A tryptophan in the target's C-terminal helix was the most distinctive residue of this site, set among small and aliphatic side chains, with a pair of glutamates at one end of the helix and a pair of valines at the other. The target was a nucleoside 2-deoxyribosyltransferase from Alphaproteobacteria, and the binder was a 76-residue, three-helix miniprotein. Nothing was measured in a lab: every structure and every outcome was a computed prediction.

Target sequence: MNSPTADGTAMAAARPLIYLAAPLFNPMERAFNLKLREALLPHADVYLPQLDGTLLVEALAKGIPYSIAAEHVFEADTSCIARCDALLIVLNGRTIDEGAAFELGVAWSLGKACVGYKDDARQLLAAGDNPMIARALKSVLENLGEAALWAQSLAVV

Starting binder: QSEEEEERFEERLRQMLGARLRERFGGELSDEQIDELREKLFEAMKALMKTGSPGGTPSVEALREVKREFLEEVAQ

Folding the sequences together gives this model.
Amino acid sequence: MNSPTADGTAMAAARPLIYLAAPLFNPMERAFNLKLREALLPHADVYLPQLDGTLLVEALAKGIPYSIAAEHVFEADTSCIARCDALLIVLNGRTIDEGAAFELGVAWSLGKACVGYKDDARQLLAAGDNPMIARALKSVLENLGEAALWAQSLAVV
Amino acid sequence: QSEEEEERFEERLRQMLGARLRERFGGELSDEQIDELREKLFEAMKALMKTGSPGGTPSVEALREVKREFLEEVAQ
């Protein structure tokens, strides 16, 4: 990889990489995650574990032992967090997804920009009351339009 | 009403831009210079939204030009 400042060419090429940390346990959650990804794609590459990560079920179907498959999933997702420019965590639902919260902690500890997404007007979600989550987030986006503009800001800066 | 929502959105966008700019330029630009660039980018983003631009590649290129011009001016 060339130096970012070499010849000045690096400034024109890179799209930011967003890690999308979200629950994926039911079809409505998975469908929403795809809509959110589509809003970000004009301005950024998006890593969405349900599409881009190693799925445990697929690894097990190929005959990989569970402990090795789990390590591959963990390494794939955490490796992407280490490479990403920002993490966007979906806070919708009654509770924050355990995996997403862990991924937020990893990204925050690595100095990544961490931002939330919550389009429910209800303040029933633990994110607003949980200081470990709330203090890790620079802001909380409230709709898909805001998500698109946030991704645009990453591409520009 | 959309006015209240717009004001909240603008505040959040400014916060996002400021954090990004300080991370990128905190050792190279003064806080005042970072605030000025933040406002220039914010105003450019608002102008592009009013023209109906969907925020595709041409919009990013226009905003990058605002950043580039600012940085060149500061370097003088």
């Amino acid at each position: 990889m060339n130096s970012p400042t070499a010849d000045g060419t690096a400034m024109a090429a890179a799209r930011p990489l967003i890690y999308l940390a979200a629950p994926l346990f039911n079809p409505m959650e998975r469908a929403f995650n795809l809509k959110l990804r589509e809003a970000l794609l004009p301005h950024a590459d998006v890593y969405l574990p349900q599409l881009d990560g190693t799925l445990l079920v697929e690894a097990l179907a190929k005959g990989i032992p569970y402990s090795i498959a789990a390590e591959h999933v963990f390494e794939a997702d955490t490796s992407c967090i280490a490479r990403c420019d920002a993490l966007l965590i979906v806070l919708n639902g009654r509770t924050i997804d355990e995996g997403a919260a862990f991924e937020l902690g990893v990204a925050w500890s690595l100095g990544k920009a961490c931002v939330g997404y919550k389009d429910d007007a209800r303040q029933l979600l633990a994110a607003g009351d949980n200081p470990m989550i709330a203090r890790a987030l620079k802001s909380v986006l409230e709709n898909l339009g805001e998500a698109a503009l946030w991704a645009q800001s990453l591409a520009v800066v | 009403q959309s006015e209240e929502e717009e004001e909240r959105f603008e505040e959040r966008l400014r916060q996002m831009l400021g954090a990004r700019l300080r991370e990128r330029f905190g050792g190279e630009l003064s806080d005042e210079q970072i605030d000025e660039l933040r406002e220039k980018l914010f105003e450019a983003m608002k102008a592009l939204m009013k023209t109906g631009s969907p925020g595709g590649t041409p919009s990013v290129e226009a905003l990058r030009e605002v950043k580039r011009e600012f940085l060149e001016e500061v370097a003088q």

At the start, the binder's first helix ran from the target's Glu142 and Glu146, past Leu149 and Trp150, to Val157. The second and third helices met the target between Leu149 and Val156, and the loop joining them reached the target's His43.

Trial 1 changed methionine 16 to tyrosine, a variant that came out with a loss in predicted affinity. Met16, in the first helix, had rested on the target's Trp150, and with tyrosine the binder could not be placed reliably. A rigid ring may have fitted that surface less well than a flexible chain.

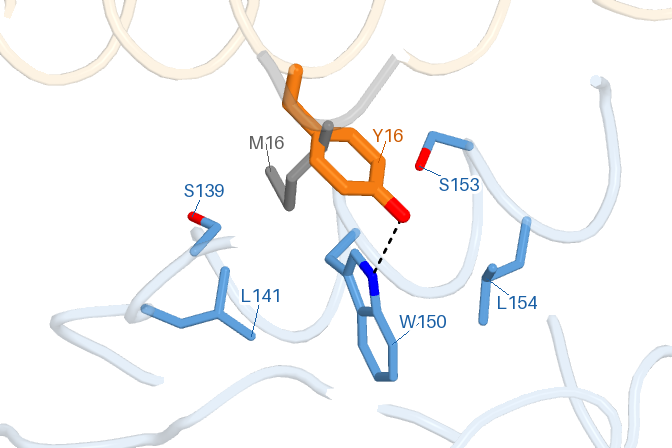
Methionine 16 to tyrosine near the target's Trp150, with the old side chain in gray, the new one in orange and target residues in blue. Each close-up shows one of several predicted models, with close polar atoms joined by dashes; the text counts only contacts that most of the models share.

In trial 2, phenylalanine 9 to leucine and glutamate 23 to aspartate, placed in the working design, left predicted binding about where it was. Phe9 had lain against the target's Glu146 and Leu149, which leucine only grazed. Asp23 gained a salt bridge to the target's Lys138, while the binder's Arg12 lost its hold on Glu142. These first-helix changes may have offset each other, and neither mutation was kept.

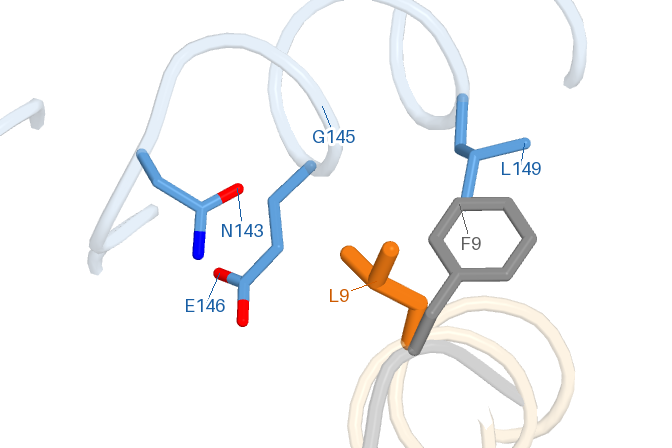
Phenylalanine 9 to leucine near the target's Glu146 and Leu149, with the old binder laid onto the new pose.

What valine 60 to phenylalanine did in trial 3 was sharply reduce predicted binding. Val60, in the third helix, had lightly touched the target's His43, Gln152, Ala155 and Val156. The variant had no dependable pose, plausibly because that space could not hold a ring.

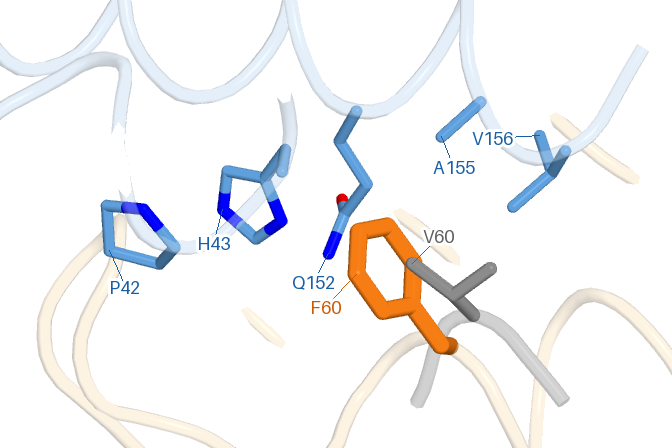
Valine 60 to phenylalanine, with the target's His43, Gln152, Ala155 and Val156.

Trial 4, arginine 64 to phenylalanine, likely disfavored complex formation. From the third helix, Arg64 had made a hydrogen bond to the backbone of the target's Ala155. A phenyl ring cannot donate such a bond, which may be why the binder's placement became uncertain.

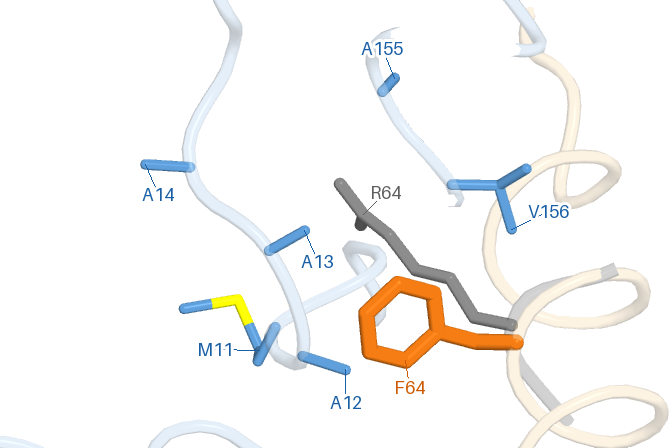
Arginine 64 to phenylalanine near the target's Ala13 and Ala155.

Trial 5 paired arginine 24 to histidine with methionine 45 to phenylalanine, and in the model the binder appeared worse at binding. Arg24 in the first helix had leaned on the target's Val157, and Met45 in the second on Gln152 and Ser153. Both flexible chains became rings and no clear pose emerged, but the loss could not be assigned to either alone.

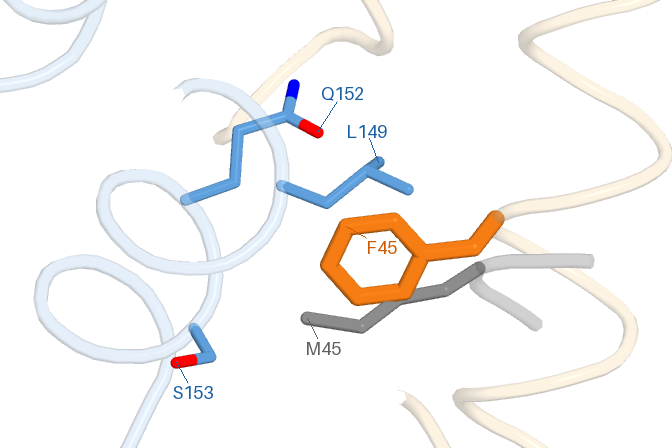
Methionine 45 to phenylalanine, with the target's Leu149, Gln152 and Ser153.

Trial 6, lysine 67 to arginine, brought a loss in predicted affinity. Lys67, in the third helix, had hydrogen-bonded to the backbone of the target's Val156, and the variant could not be docked with confidence. Since the charge was preserved, the length or shape of the side chain probably mattered.

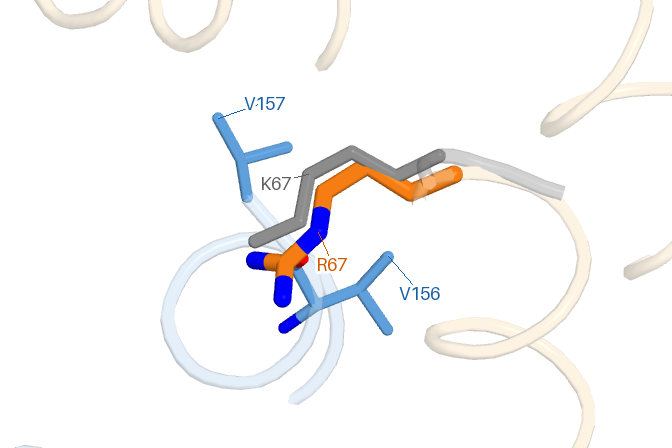
Lysine 67 to arginine beside the target's Val156 and Val157.

In trial 7, arginine 20 to lysine shifted predicted binding unfavorably. Arg20, in the first helix, had lain across the target's Leu154 and Val157, and with lysine the pose was unreliable. Lysine may have covered these nonpolar residues less well while still bringing a charge close to them.

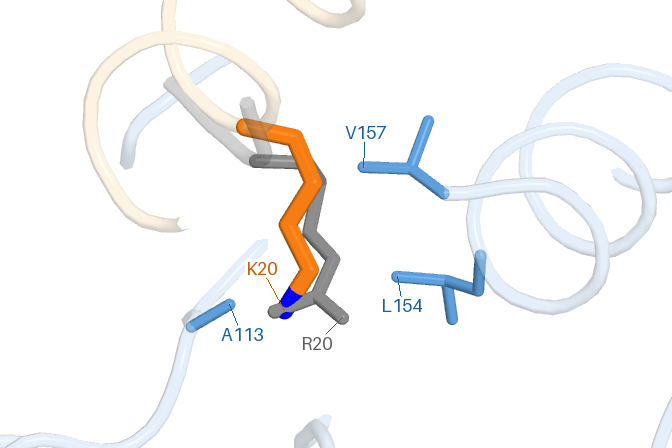
Arginine 20 to lysine near the target's Leu154 and Val157.

The effect of serine 59 to alanine, in trial 8, was to boost predicted binding. Both residues only brushed the target's Gln152, so the contacts did not explain the gain. Alanine favors helical structure and may have steadied the start of the third helix. The mutation entered the working design.

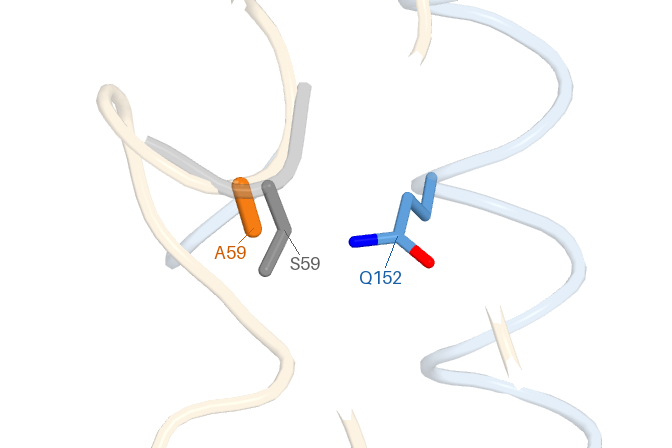
Serine 59 to alanine beside the target's Gln152.

Trial 9, glutamate 61 to phenylalanine, was predicted to disfavor complex formation. Neither side chain at this third-helix position made lasting contact with the target. The binder's Arg12 stopped packing against Glu146, but the link to so distant a mutation was unclear.

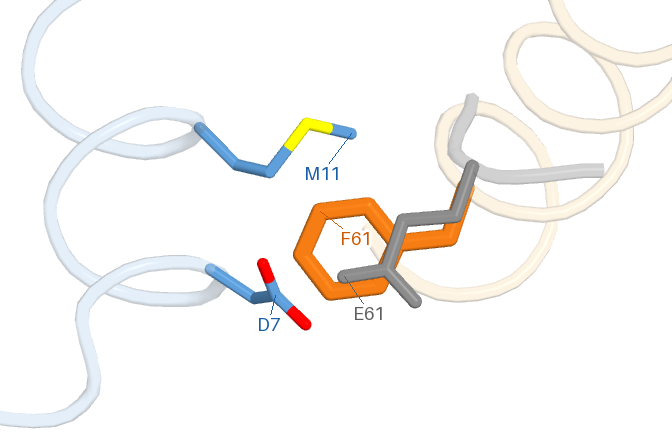
Glutamate 61 to phenylalanine, with the target's Asp7 and Met11.

In trial 10, glycine 55 to phenylalanine appeared to leave the modelled binder better at binding. In the working design, this loop glycine had only skimmed the target's His43 and Gln152. The ring settled against both and against Ala148 and Leu149, probably burying surface that glycine had left open. Although the binder's Phe9 lost its packing on Glu146, the mutation was carried forward alongside Ala59.

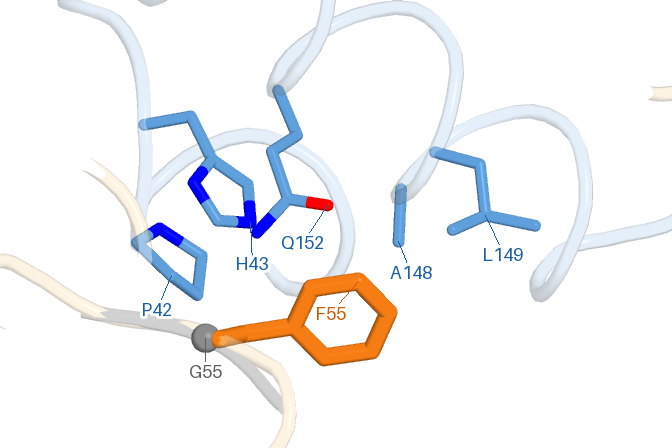
Glycine 55 to phenylalanine among the target's His43, Ala148, Leu149 and Gln152.

Trial 11 combined methionine 16 to tyrosine with lysine 67 to glutamate and gave a large loss in predicted affinity. Met16 had covered the target's Leu149 and Trp150, Lys67 had bonded to the Val156 backbone, and the variant had no trustworthy pose. Tyrosine had already cost something alone. Glutamate may have added to that, since it cannot donate the bond and would bring negative charge near the target's C-terminus.

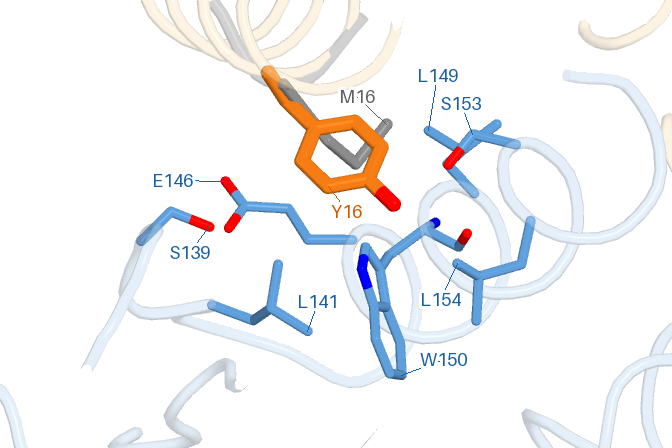
Methionine 16 to tyrosine near the target's Leu149 and Trp150, with the variant laid onto the earlier design's pose.

In trial 12, phenylalanine 55 to glutamate moved predicted binding in an unfavorable direction. The contacts with the target's His43, Ala148, Leu149 and Gln152 disappeared, as did a backbone hydrogen bond from the binder's Pro54 to Gln152. Together with the glycine comparison, this suggested that the patch rewarded nonpolar bulk rather than just any side chain.

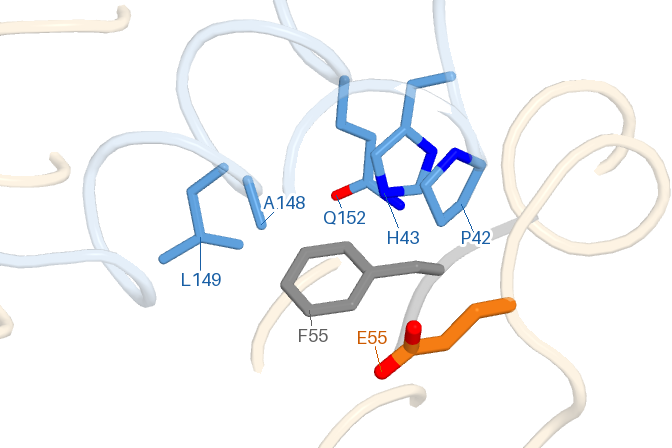
Phenylalanine 55 to glutamate, with the target's His43, Ala148, Leu149 and Gln152.

What arginine 12 to serine did in trial 13 was greatly reduce predicted binding. Arg12 had formed salt bridges with the target's Glu142 and Glu146 and a hydrogen bond to the Val140 backbone. Serine, short and neutral, only grazed Glu146, and the binder's Arg8 lost its bridge to Glu142 too. One long cationic side chain seemed to anchor this whole end of the first helix.

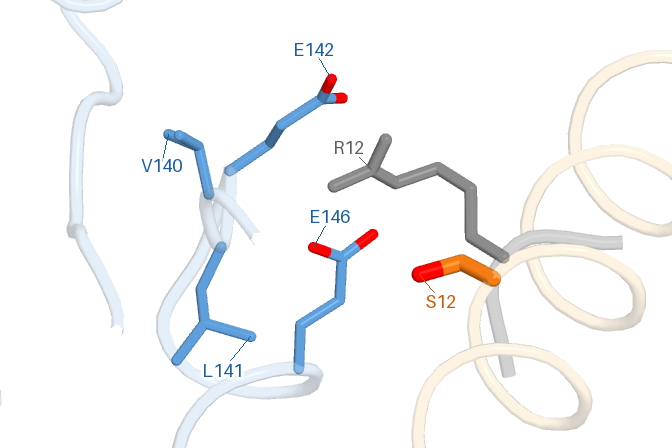
Arginine 12 to serine, with the target's Val140, Glu142 and Glu146.

Trial 14, glutamate 23 to alanine with lysine 67 to arginine, likely disfavored the complex. Alanine gave up the faint contacts of Glu23 with the target's Ala113 and Lys138, while Arg67 kept the hydrogen bond to Val156. Arginine had also fared worse alone, so making that bond was apparently not enough. The alanine's share of the loss remained unknown.

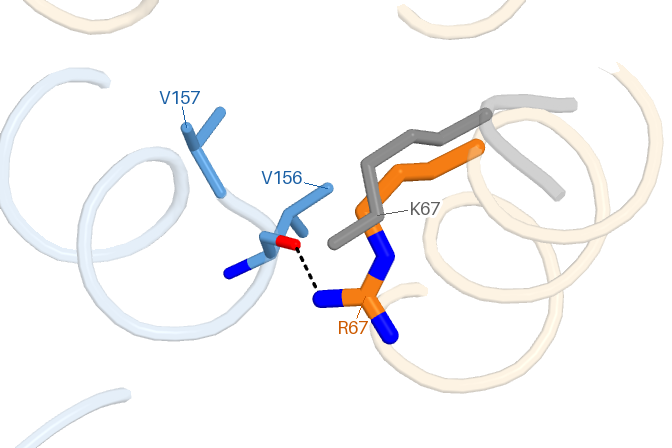
Lysine 67 to arginine next to the target's Val156 and Val157.

In trial 15, methionine 16 to alanine left the modelled binder far worse at binding. Alanine reached neither the target's Leu149 nor Trp150, and the binder's Met45 came away from Gln152. With tyrosine also disfavored, position 16 seemed to need a chain long enough to fill the space and flexible enough to fit it.

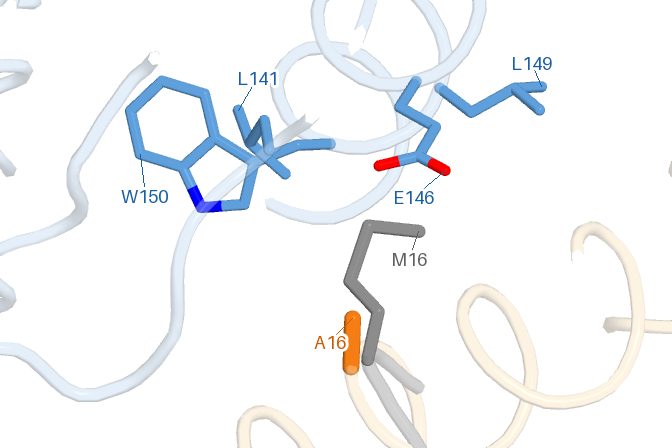
Methionine 16 to alanine near the target's Leu149 and Trp150.

Trial 16, glutamate 5 to glutamine, produced essentially no change in predicted affinity. This position, early in the first helix, had no steady contact with the target before or after, so its charge probably mattered little. The working design kept the glutamate.

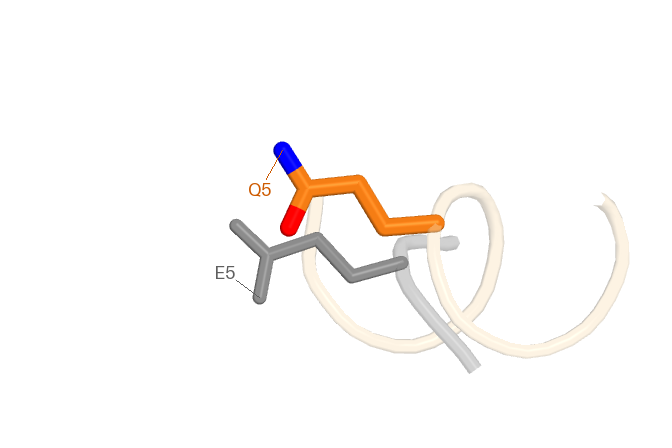
Glutamate 5 to glutamine, with no target residue close enough to be drawn.

In trial 17, arginine 20 to leucine and serine 30 to threonine together shifted predicted binding favorably. Where Arg20 had met the target's Leu154 and Val157, leucine nestled against Ser153 and Val157. Loop position 30 stayed clear of the target. The binder also gained a salt bridge from Glu23 to Lys138, packing of Leu41 on Val156 and a hydrogen bond from Lys67 to the Val157 backbone, though Leu13 left Leu149. An uncharged side chain beside Val157 was the likelier cause, but neither mutation was tested alone. Both were kept.

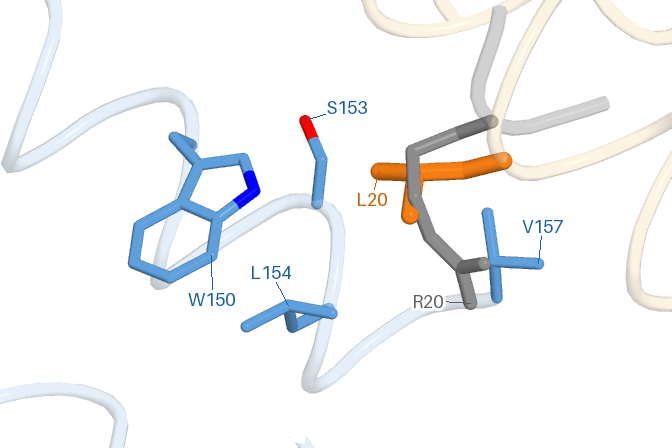
Arginine 20 to leucine, with the target's Ser153, Leu154 and Val157.

That variant, carrying Leu20, Thr30, Phe55 and Ala59, was the best overall, with a confidently modelled interface and far better predicted binding than the start.

Final binder: QSEEEEERFEERLRQMLGALLRERFGGELTDEQIDELREKLFEAMKALMKTGSPFGTPAVEALREVKREFLEEVAQ

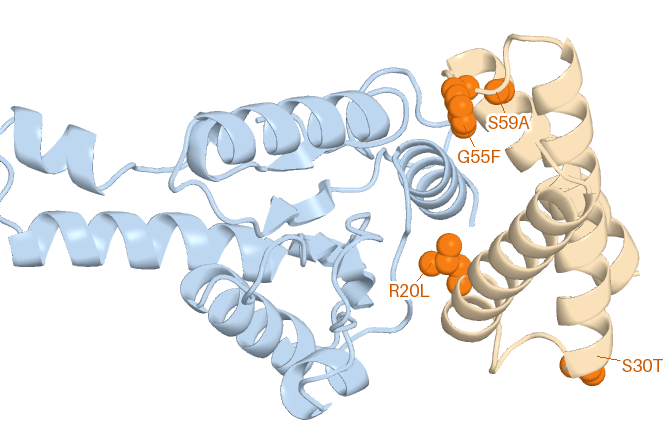
The final complex, with the target in pale blue, the binder in pale orange and the side chains that differ from the start as orange spheres.

The predictions favored a binder that covered the target's C-terminal helix with well-fitted nonpolar side chains and held both ends with polar ones. At the acidic end, they favored arginine at binder position 12 against Glu142 and Glu146, supported by Arg8. In the middle, they favored methionine at 16 on Trp150 and phenylalanine at 55 between His43 and the helix. Toward the C-terminus, they favored small residues at 59 and 60, probably leucine at 20, and Arg64 and Lys67 as hydrogen-bond donors to the target's backbone. They argued against shortening 12 or 16, placing an aromatic ring at 16, 60, 61 or 64, putting glutamate at 55, and even the conservative swaps to lysine at 20 and arginine at 67.